# Mutating a minibinder against a Chitinophagaceae CBS domain-containing protein

Target sequence: MESLSNILDRKYPQFNTVTPQHSLRDALYQMCCENLEYLVVLEGNDFIGLLSEQDVTHKLFAGNKPIDELAVSDIMNCSLPVAESKDTIEWAMQVLSQYNSRYLAIFDQFEFKGIVSEKDLMKQTLNNRNRLAMESLAEESFNKSY

Starting minibinder: MSEKEKKLEILKEIQEELKEIHEKVGELRDIVMSSSDSEITRLLNQIHNDVLIAAYKNARIMRKVEKE

The two are predicted to dock like this:
Amino acid sequence: MESLSNILDRKYPQFNTVTPQHSLRDALYQMCCENLEYLVVLEGNDFIGLLSEQDVTHKLFAGNKPIDELAVSDIMNCSLPVAESKDTIEWAMQVLSQYNSRYLAIFDQFEFKGIVSEKDLMKQTLNNRNRLAMESLAEESFNKSY
Amino acid sequence: MSEKEKKLEILKEIQEELKEIHEKVGELRDIVMSSSDSEITRLLNQIHNDVLIAAYKNARIMRKVEKE
């Protein structure tokens, strides 16, 4: 029943962004220096795609061009599945599985709001399980003392 | 009416129609989620995804046309 908005609120307000025309080498340097798993690719305010470590590994290995000849647009993923911030974590996990994707692009009122990753969903799910487990232990302790 | 204004009028109509479709697909998605039919669910997830993407792209076209 928990929605994606909770995840987006914790990540809000910043995106680490790059343009499609940006040098791939410089973009990867930024990811490395800032310890980022991905960069959001924008053209103006328009969401274009995502540059992720996974995309780099697969496409550089398959390609013949040296990294110095590539722009972000040559490697970025433009085919992410999408959702809205009101969608549930359960629904989001279903969509990621169906599309074999680690990332989900979020749009509210048809405007880009951010990225939700498989890692974000797992972290939230584990936090919920830990909370429920702690609540059960607390209830068990209370019942035993009566 | 200018060519720009004509384009924007049509794009706005498309946007409203996509919004209505998105709402109806969402309603059907809620009904189907209480069902065990995995193929219908999978196809509906694809429709939901495609409609949302289409609406976003239409909005992006409108922003480009406004800048003409």

All structures and rankings here are computed predictions of the interface, not laboratory measurements.

## Trial 1: Met33→Tyr/Arg60→Lys

Met33→Tyr/Arg60→Lys ranked lower than the starting design, which remained the baseline. On the binder's first helix, Tyr33 traded methionine's packing against target Trp91 for a hydrogen bond to target Glu90. On the second, Lys60 still touched target Asp46 but lost the salt bridge. Either loss could have mattered.

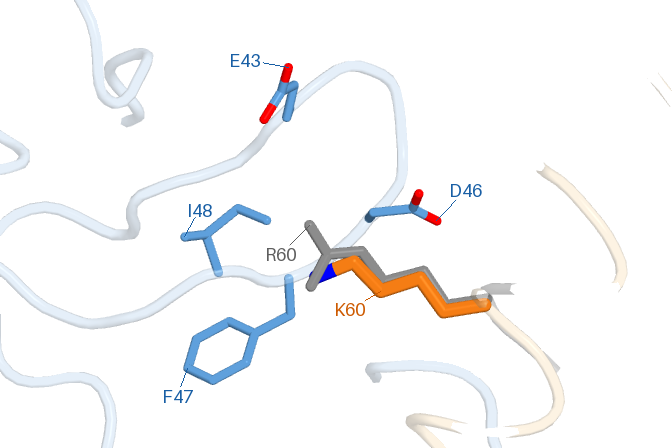
Arg60→Lys near target Asp46, Phe47 and Ile48, with the old side chain gray, the new one orange and target residues blue. Dashes in these pictures mark polar contacts in a single prediction; only those that persist from model to model count as bonds in the text.

## Trial 2: Gly26→Tyr/Gln46→Asp

Gly26→Tyr/Gln46→Asp also ranked lower. Tyr26 reached target Lys86 and Asp87 where glycine had no steady contact, and binder Asp46 hydrogen-bonded to target Gln98 and Tyr99, which glutamine had only grazed. However, binder His22 and Asn49 lost their packing on target Glu84 and Pro81, respectively, perhaps outweighing those gains.

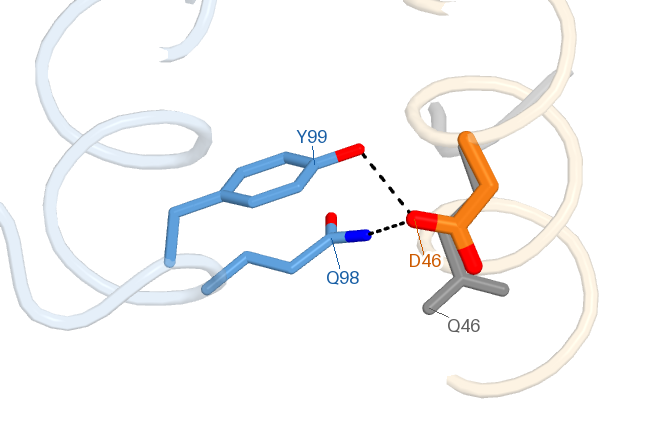
Gln46→Asp beside target Gln98 and Tyr99.

## Trial 3: Asn49→Val/Ala55→Tyr

With Asn49→Val/Ala55→Tyr, the design ranked far lower, and no reliable binding arrangement was predicted. Asn49 had hydrogen-bonded to the backbone of target Val82, which a valine side chain cannot do. Tyrosine also added considerable bulk where Ala55 had met target Phe110.

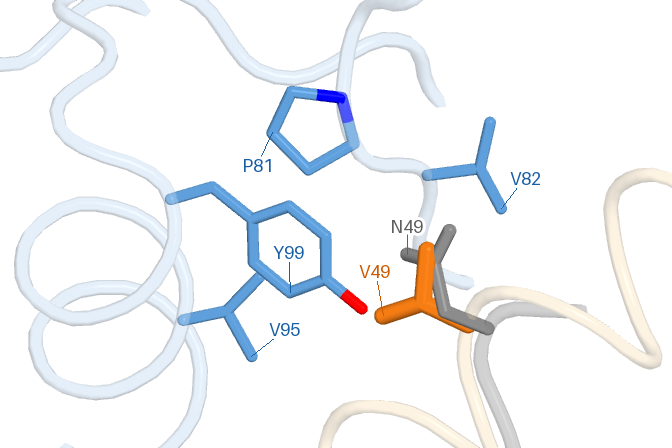
Asn49→Val near target Pro81, Val82 and Tyr99.

## Trial 4: Ser34→Ala/Ile53→Trp

Ser34→Ala/Ile53→Trp ranked higher and became the baseline. Ile53 had packed only against target Val82. Tryptophan extended that to Phe47 and Phe107 and hydrogen-bonded to the Leu80 backbone, although binder Asn49 lost touch with target Pro81. An indole suits such a site, offering both a broad hydrophobic face and an NH donor. Position 34 had no steady contact either way, so Trp53 is the likelier contributor.

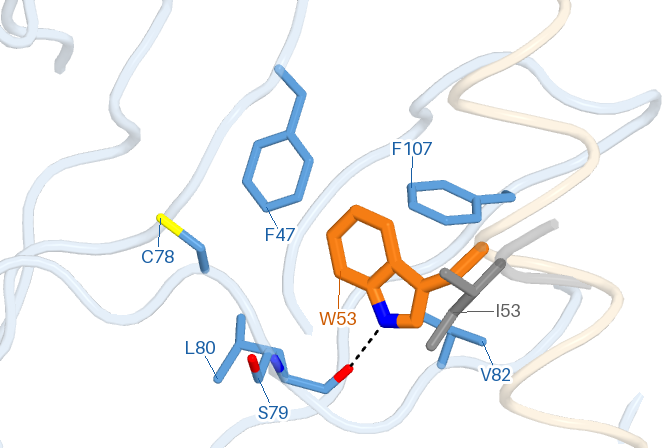
Ile53→Trp among target Phe47, Leu80, Val82 and Phe107.

## Trial 5: Gln15→Glu/Leu52→Val

Gln15→Glu/Leu52→Val ranked about level with the baseline and was not kept. Position 15 lost only a faint contact with target Phe110. Val52 kept target Val82 and Phe110 while exchanging Ala83 and Glu84 for Phe107, suggesting that a smaller aliphatic side chain can serve here.

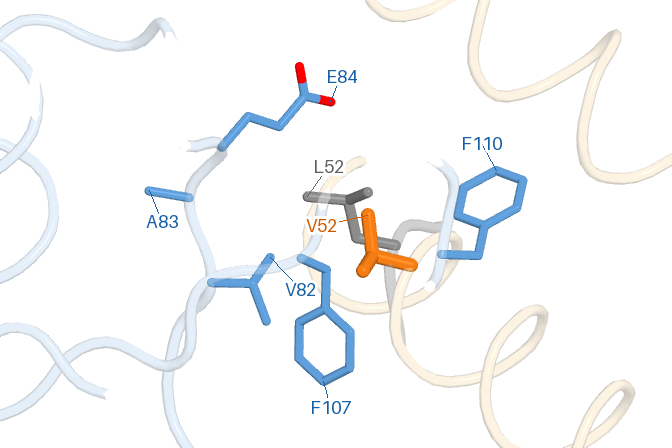
Leu52→Val with target Val82, Phe107 and Phe110.

## Trial 6: His22→Glu/Asn49→His

His22→Glu/Asn49→His ranked far lower, leaving the binder's placement uncertain. His22 had hydrogen-bonded to target Glu84, so glutamate may have introduced charge repulsion. Histidine at 49 can donate a hydrogen bond, but its ring may not fit where asparagine met the target's Val82 backbone.

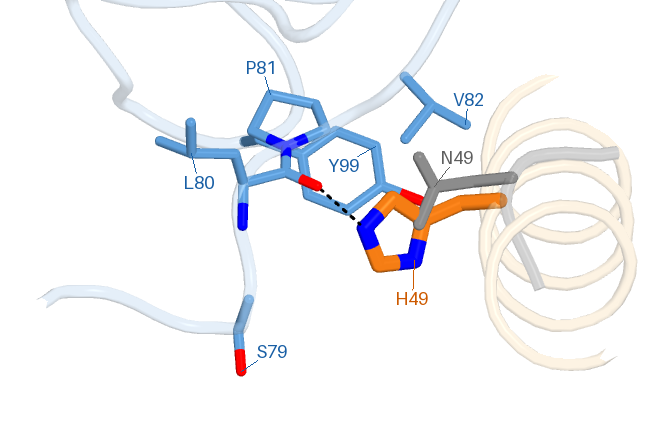
Asn49→His near target Leu80, Val82 and Tyr99.

## Trial 7: Met33→Glu/Arg42→Lys

Met33→Glu/Arg42→Lys left the ranking essentially unchanged. Glu33 only brushed target Trp91, suggesting that methionine's packing there was dispensable. Lys42 preserved arginine's packing and backbone hydrogen bond with target Gln98.

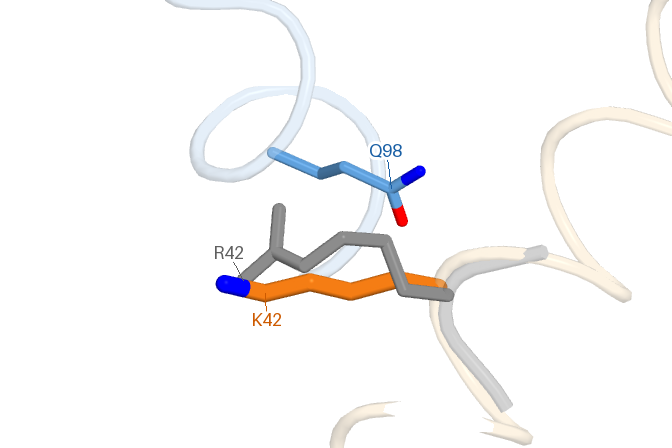
Arg42→Lys beside target Gln98.

## Trial 8: Arg29→Trp/His48→Phe/Arg60→Trp

The ranking fell sharply with Arg29→Trp/His48→Phe/Arg60→Trp, and the model could not place the binder confidently. Arg29 had formed a salt bridge with target Asp87 and, like binder His48, packed on target Trp91. Arg60 had rested against target Asp46. Removing positive charge near these acids while adding bulky rings may have been responsible, but the effects cannot be separated.

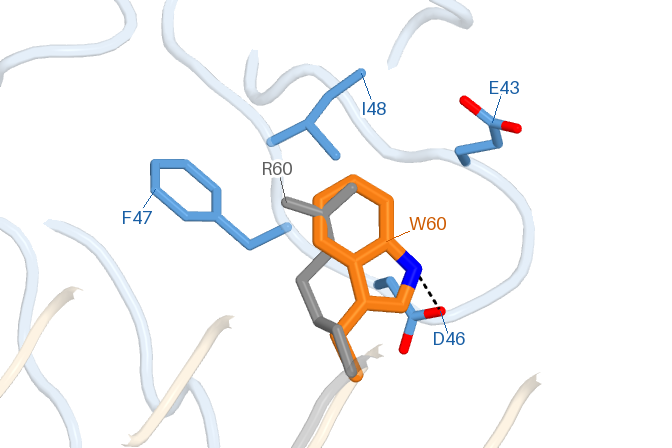
Arg60→Trp near target Glu43, Asp46 and Ile48.

## Trial 9: Ala55→Val/Arg63→His

Ala55→Val/Arg63→His ranked about the same. Val55 packed on target Phe110 as alanine had. His63 gave up the salt bridge to target Asp46 at no evident cost, so that bridge appeared nonessential.

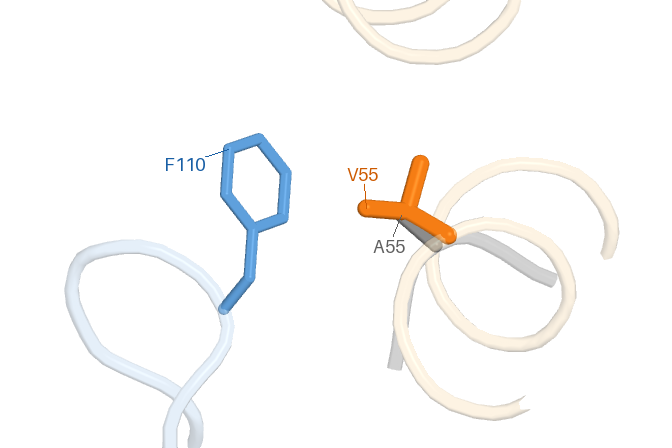
Ala55→Val against target Phe110.

## Trial 10: Asn45→Trp/His48→Leu/Tyr56→Trp

Asn45→Trp/His48→Leu/Tyr56→Trp ranked far lower and yielded no dependable complex. Asn45 had hydrogen-bonded to target Gln98, and His48 had packed on target Trp91. Tyr56 had lain against target Phe47 and Phe107 while hydrogen-bonding to the Phe47 backbone, a geometry tryptophan might not reproduce. Any of these mutations could have been disruptive.

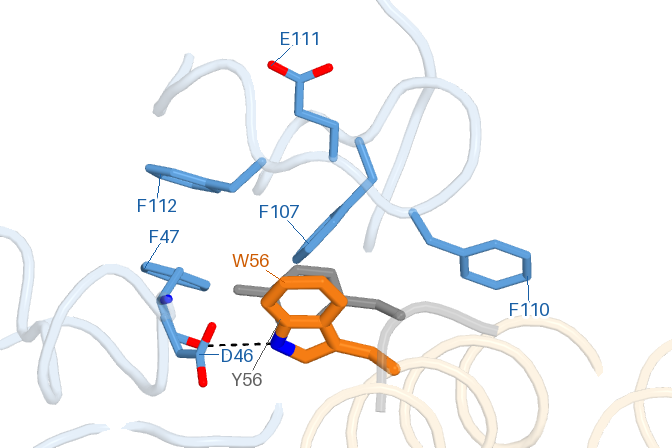
Tyr56→Trp among target Phe47, Phe107 and Phe110.

## Trial 11: Lys19→Arg/Met33→Phe/Arg42→Tyr

Lys19→Arg/Met33→Phe/Arg42→Tyr made little difference to the ranking. Arg19 retained the contact with target Phe110, and Tyr42 retained those with target Gln98. Phe33 spread from target Trp91 onto Glu90 and Gln94, and binder Asn45 gained a hydrogen bond to Gln94, yet the additions brought no clear benefit.

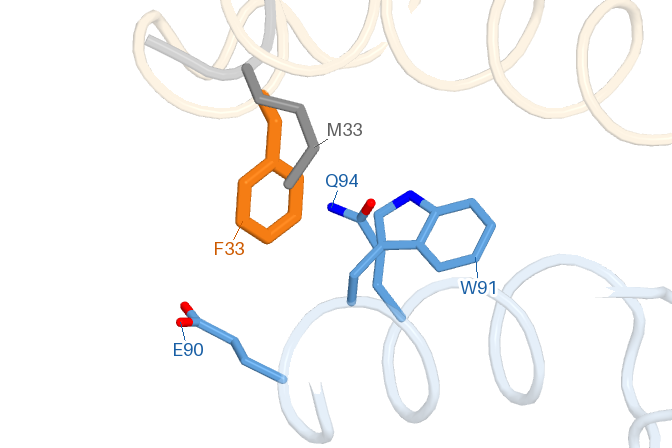
Met33→Phe with target Glu90, Trp91 and Gln94.

## Trial 12: Arg60→Phe/Arg63→Lys

Arg60→Phe/Arg63→Lys ranked lower. Phe60 added packing on target Ile48 while still touching Asp46, and Lys63 maintained the salt bridge to Asp46. The contacts offer no clear explanation, though every design replacing Arg60 ranked lower, hinting that arginine suits this acidic neighborhood.

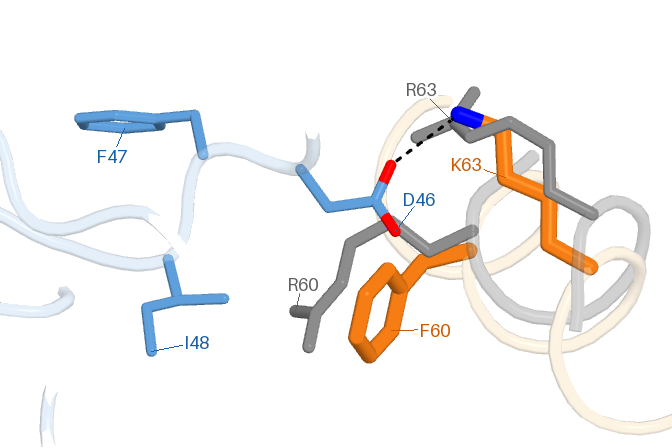
Arg60→Phe/Arg63→Lys near target Asp46 and Ile48.

## Trial 13: Leu52→Tyr/Arg63→His

Leu52→Tyr/Arg63→His came out lower than the baseline. His63 again lost the bridge to target Asp46, but that had been tolerated before, pointing toward Tyr52. The ring touched the same target residues as Val52 had, yet apparently shifted the binder. Despite new contacts with target Tyr99 and Leu80, the first helix lost Lys19's packing on target Phe110, His22's hydrogen bond to Glu84 and Arg29's bridge to Asp87.

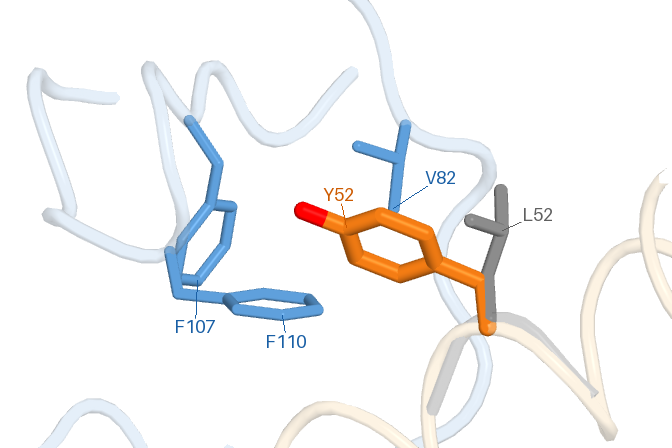
Leu52→Tyr near target Val82, Phe107 and Phe110, with the old binder overlaid on the new pose.

## Trial 14: Arg29→Lys/Asn49→Tyr

Arg29→Lys/Asn49→Tyr ranked far lower, with no trustworthy pose. Lysine preserved the positive charge that had paired with target Asp87, whereas tyrosine was much larger than the asparagine at the target's Val82 backbone. Every Asn49 replacement coincided with such a collapse, making it the stronger suspect.

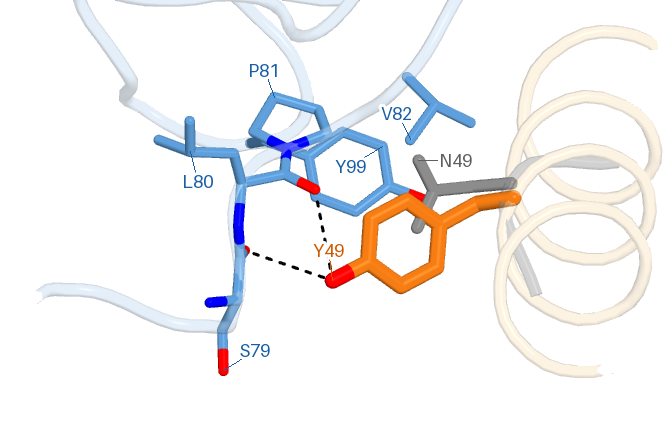
Asn49→Tyr near target Pro81, Val82 and Tyr99.

## Trial 15: Gln15→Leu/Arg29→Lys/Arg63→Val

Gln15→Leu/Arg29→Lys/Arg63→Val ranked lower. Leu15, like glutamine, merely skimmed target Phe110, and Lys29 kept arginine's contacts with target Asp87 and Trp91. Val63 lost the bridge to target Asp46, but binder Lys64 formed one instead. These contacts do not explain the decline.

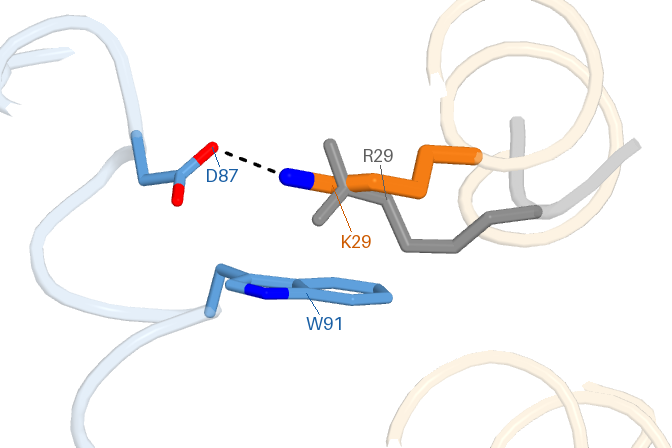
Arg29→Lys beside target Asp87 and Trp91.

## Trial 16: Asn45→Met/Ala55→Arg/Ala59→Gly

Asn45→Met/Ala55→Arg/Ala59→Gly ranked higher and replaced the baseline. Met45 exchanged a hydrogen bond to target Gln98 for packing across Trp91, Gln94, Val95 and Gln98, a helical surface plausibly suited to a flexible hydrophobic chain. Arg55 and Gly59 made only light contact. Target Phe110 lost binder Lys19 but gained packing from Gln15 and Tyr56 and a backbone hydrogen bond from Arg63. Met45 offers an appealing explanation, but was not tested alone.

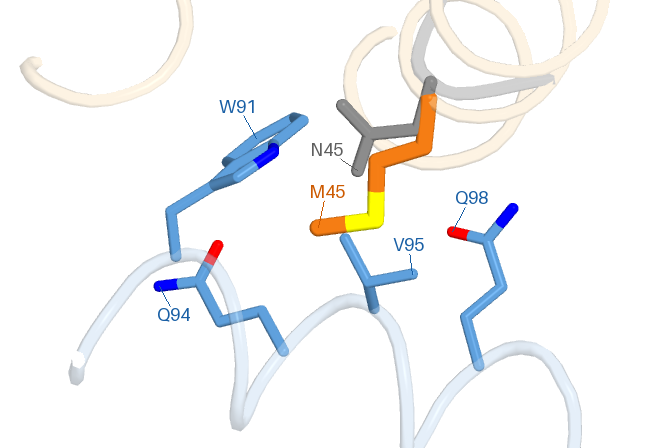
Asn45→Met against target Trp91, Gln94, Val95 and Gln98.

## Trial 17: Gly26→Tyr/His48→Tyr

Gly26→Tyr/His48→Tyr ranked higher and was carried forward. Tyr26 filled a previously noncontacting position, packing on target Lys86 and hydrogen-bonding to Glu84 and Asp87. Where His48 had made only glancing contacts, Tyr48 packed on target Ala83 and Trp91 and hydrogen-bonded to Asp87, Trp91 and the Glu84 backbone. A ring bearing a hydroxyl seems well matched to this mixed aromatic and acidic surface. Since Tyr26 had also appeared in a lower-ranking design, any benefit from it may depend on context.

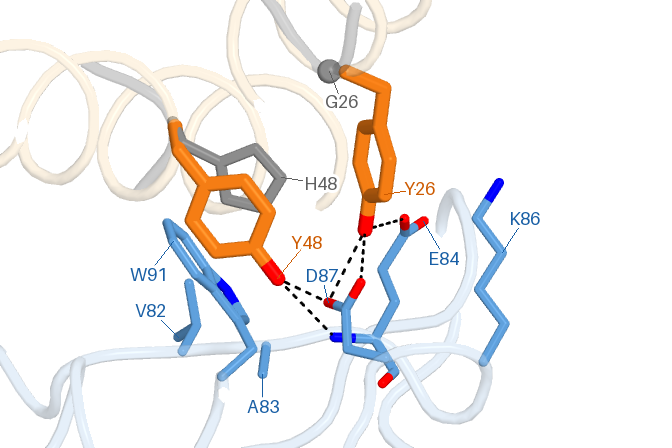
His48→Tyr/Gly26→Tyr around target Ala83, Glu84, Lys86, Asp87 and Trp91.

## Trial 18: Arg29→Lys/Met33→Arg

Arg29→Lys/Met33→Arg roughly tied with the baseline and was not adopted. Lys29 again preserved the contacts with target Asp87 and Trp91, while Arg33 left Trp91 and grazed Thr88. Binder Tyr26 lost some contacts with target Glu84 and Asp87 as Tyr48 gained others, possibly balancing out.

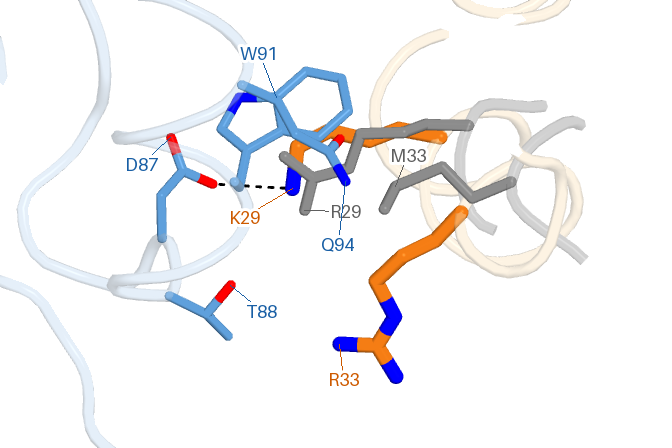
Arg29→Lys/Met33→Arg near target Asp87, Thr88 and Trp91.

## The best design

The design from trial 17 ranked far higher than the start and had a confidently predicted interface. It carried Gly26→Tyr/Ser34→Ala/Asn45→Met/His48→Tyr/Ile53→Trp/Ala55→Arg/Ala59→Gly.

Final sequence: MSEKEKKLEILKEIQEELKEIHEKVYELRDIVMASSDSEITRLLMQIYNDVLWARYKNGRIMRKVEKE

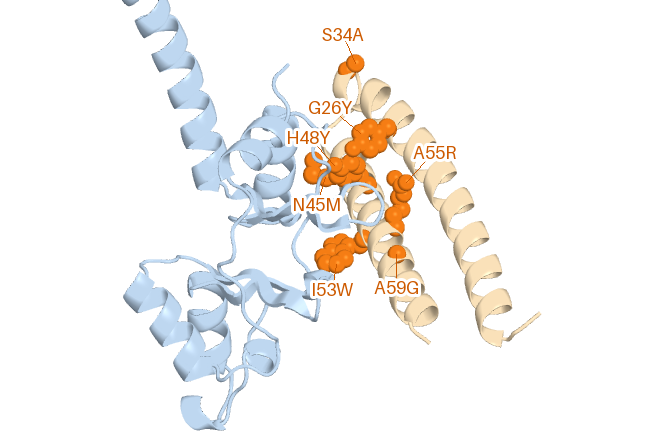
The final complex, with the target pale blue, the binder pale orange and side chains differing from the start as orange spheres.

## What the predictions favor for this target

The predictions favored an interface centered on the binder's second helix. Trp53 and Tyr56 combined aromatic packing around target Phe47 and Phe107 with hydrogen bonds to the target backbone, and flexible Met45 covered the helix bearing target Trp91 and Val95. Position 49 appeared to need compact, polar asparagine at the Val82 backbone, and position 52 a modest aliphatic residue such as leucine or valine.

Around target Glu84 and Asp87, the preferred binder offered hydrogen-bonding rings at His22, Tyr26 and Tyr48, with arginine or lysine at 29. Arg55 also bridged to Glu84 in the final model, while Arg60 and the more replaceable Arg63 faced target Asp46. Binder positions 33 and 42 tolerated varied chemistry.

The rankings argued most consistently against replacing Asn49 or Arg60. They also cautioned against tyrosine at 52, acids at 22 or 46, and side chains lacking polar groups at 48. Because mutations always came in combination, these preferences remain inferences, and actual binding is untested.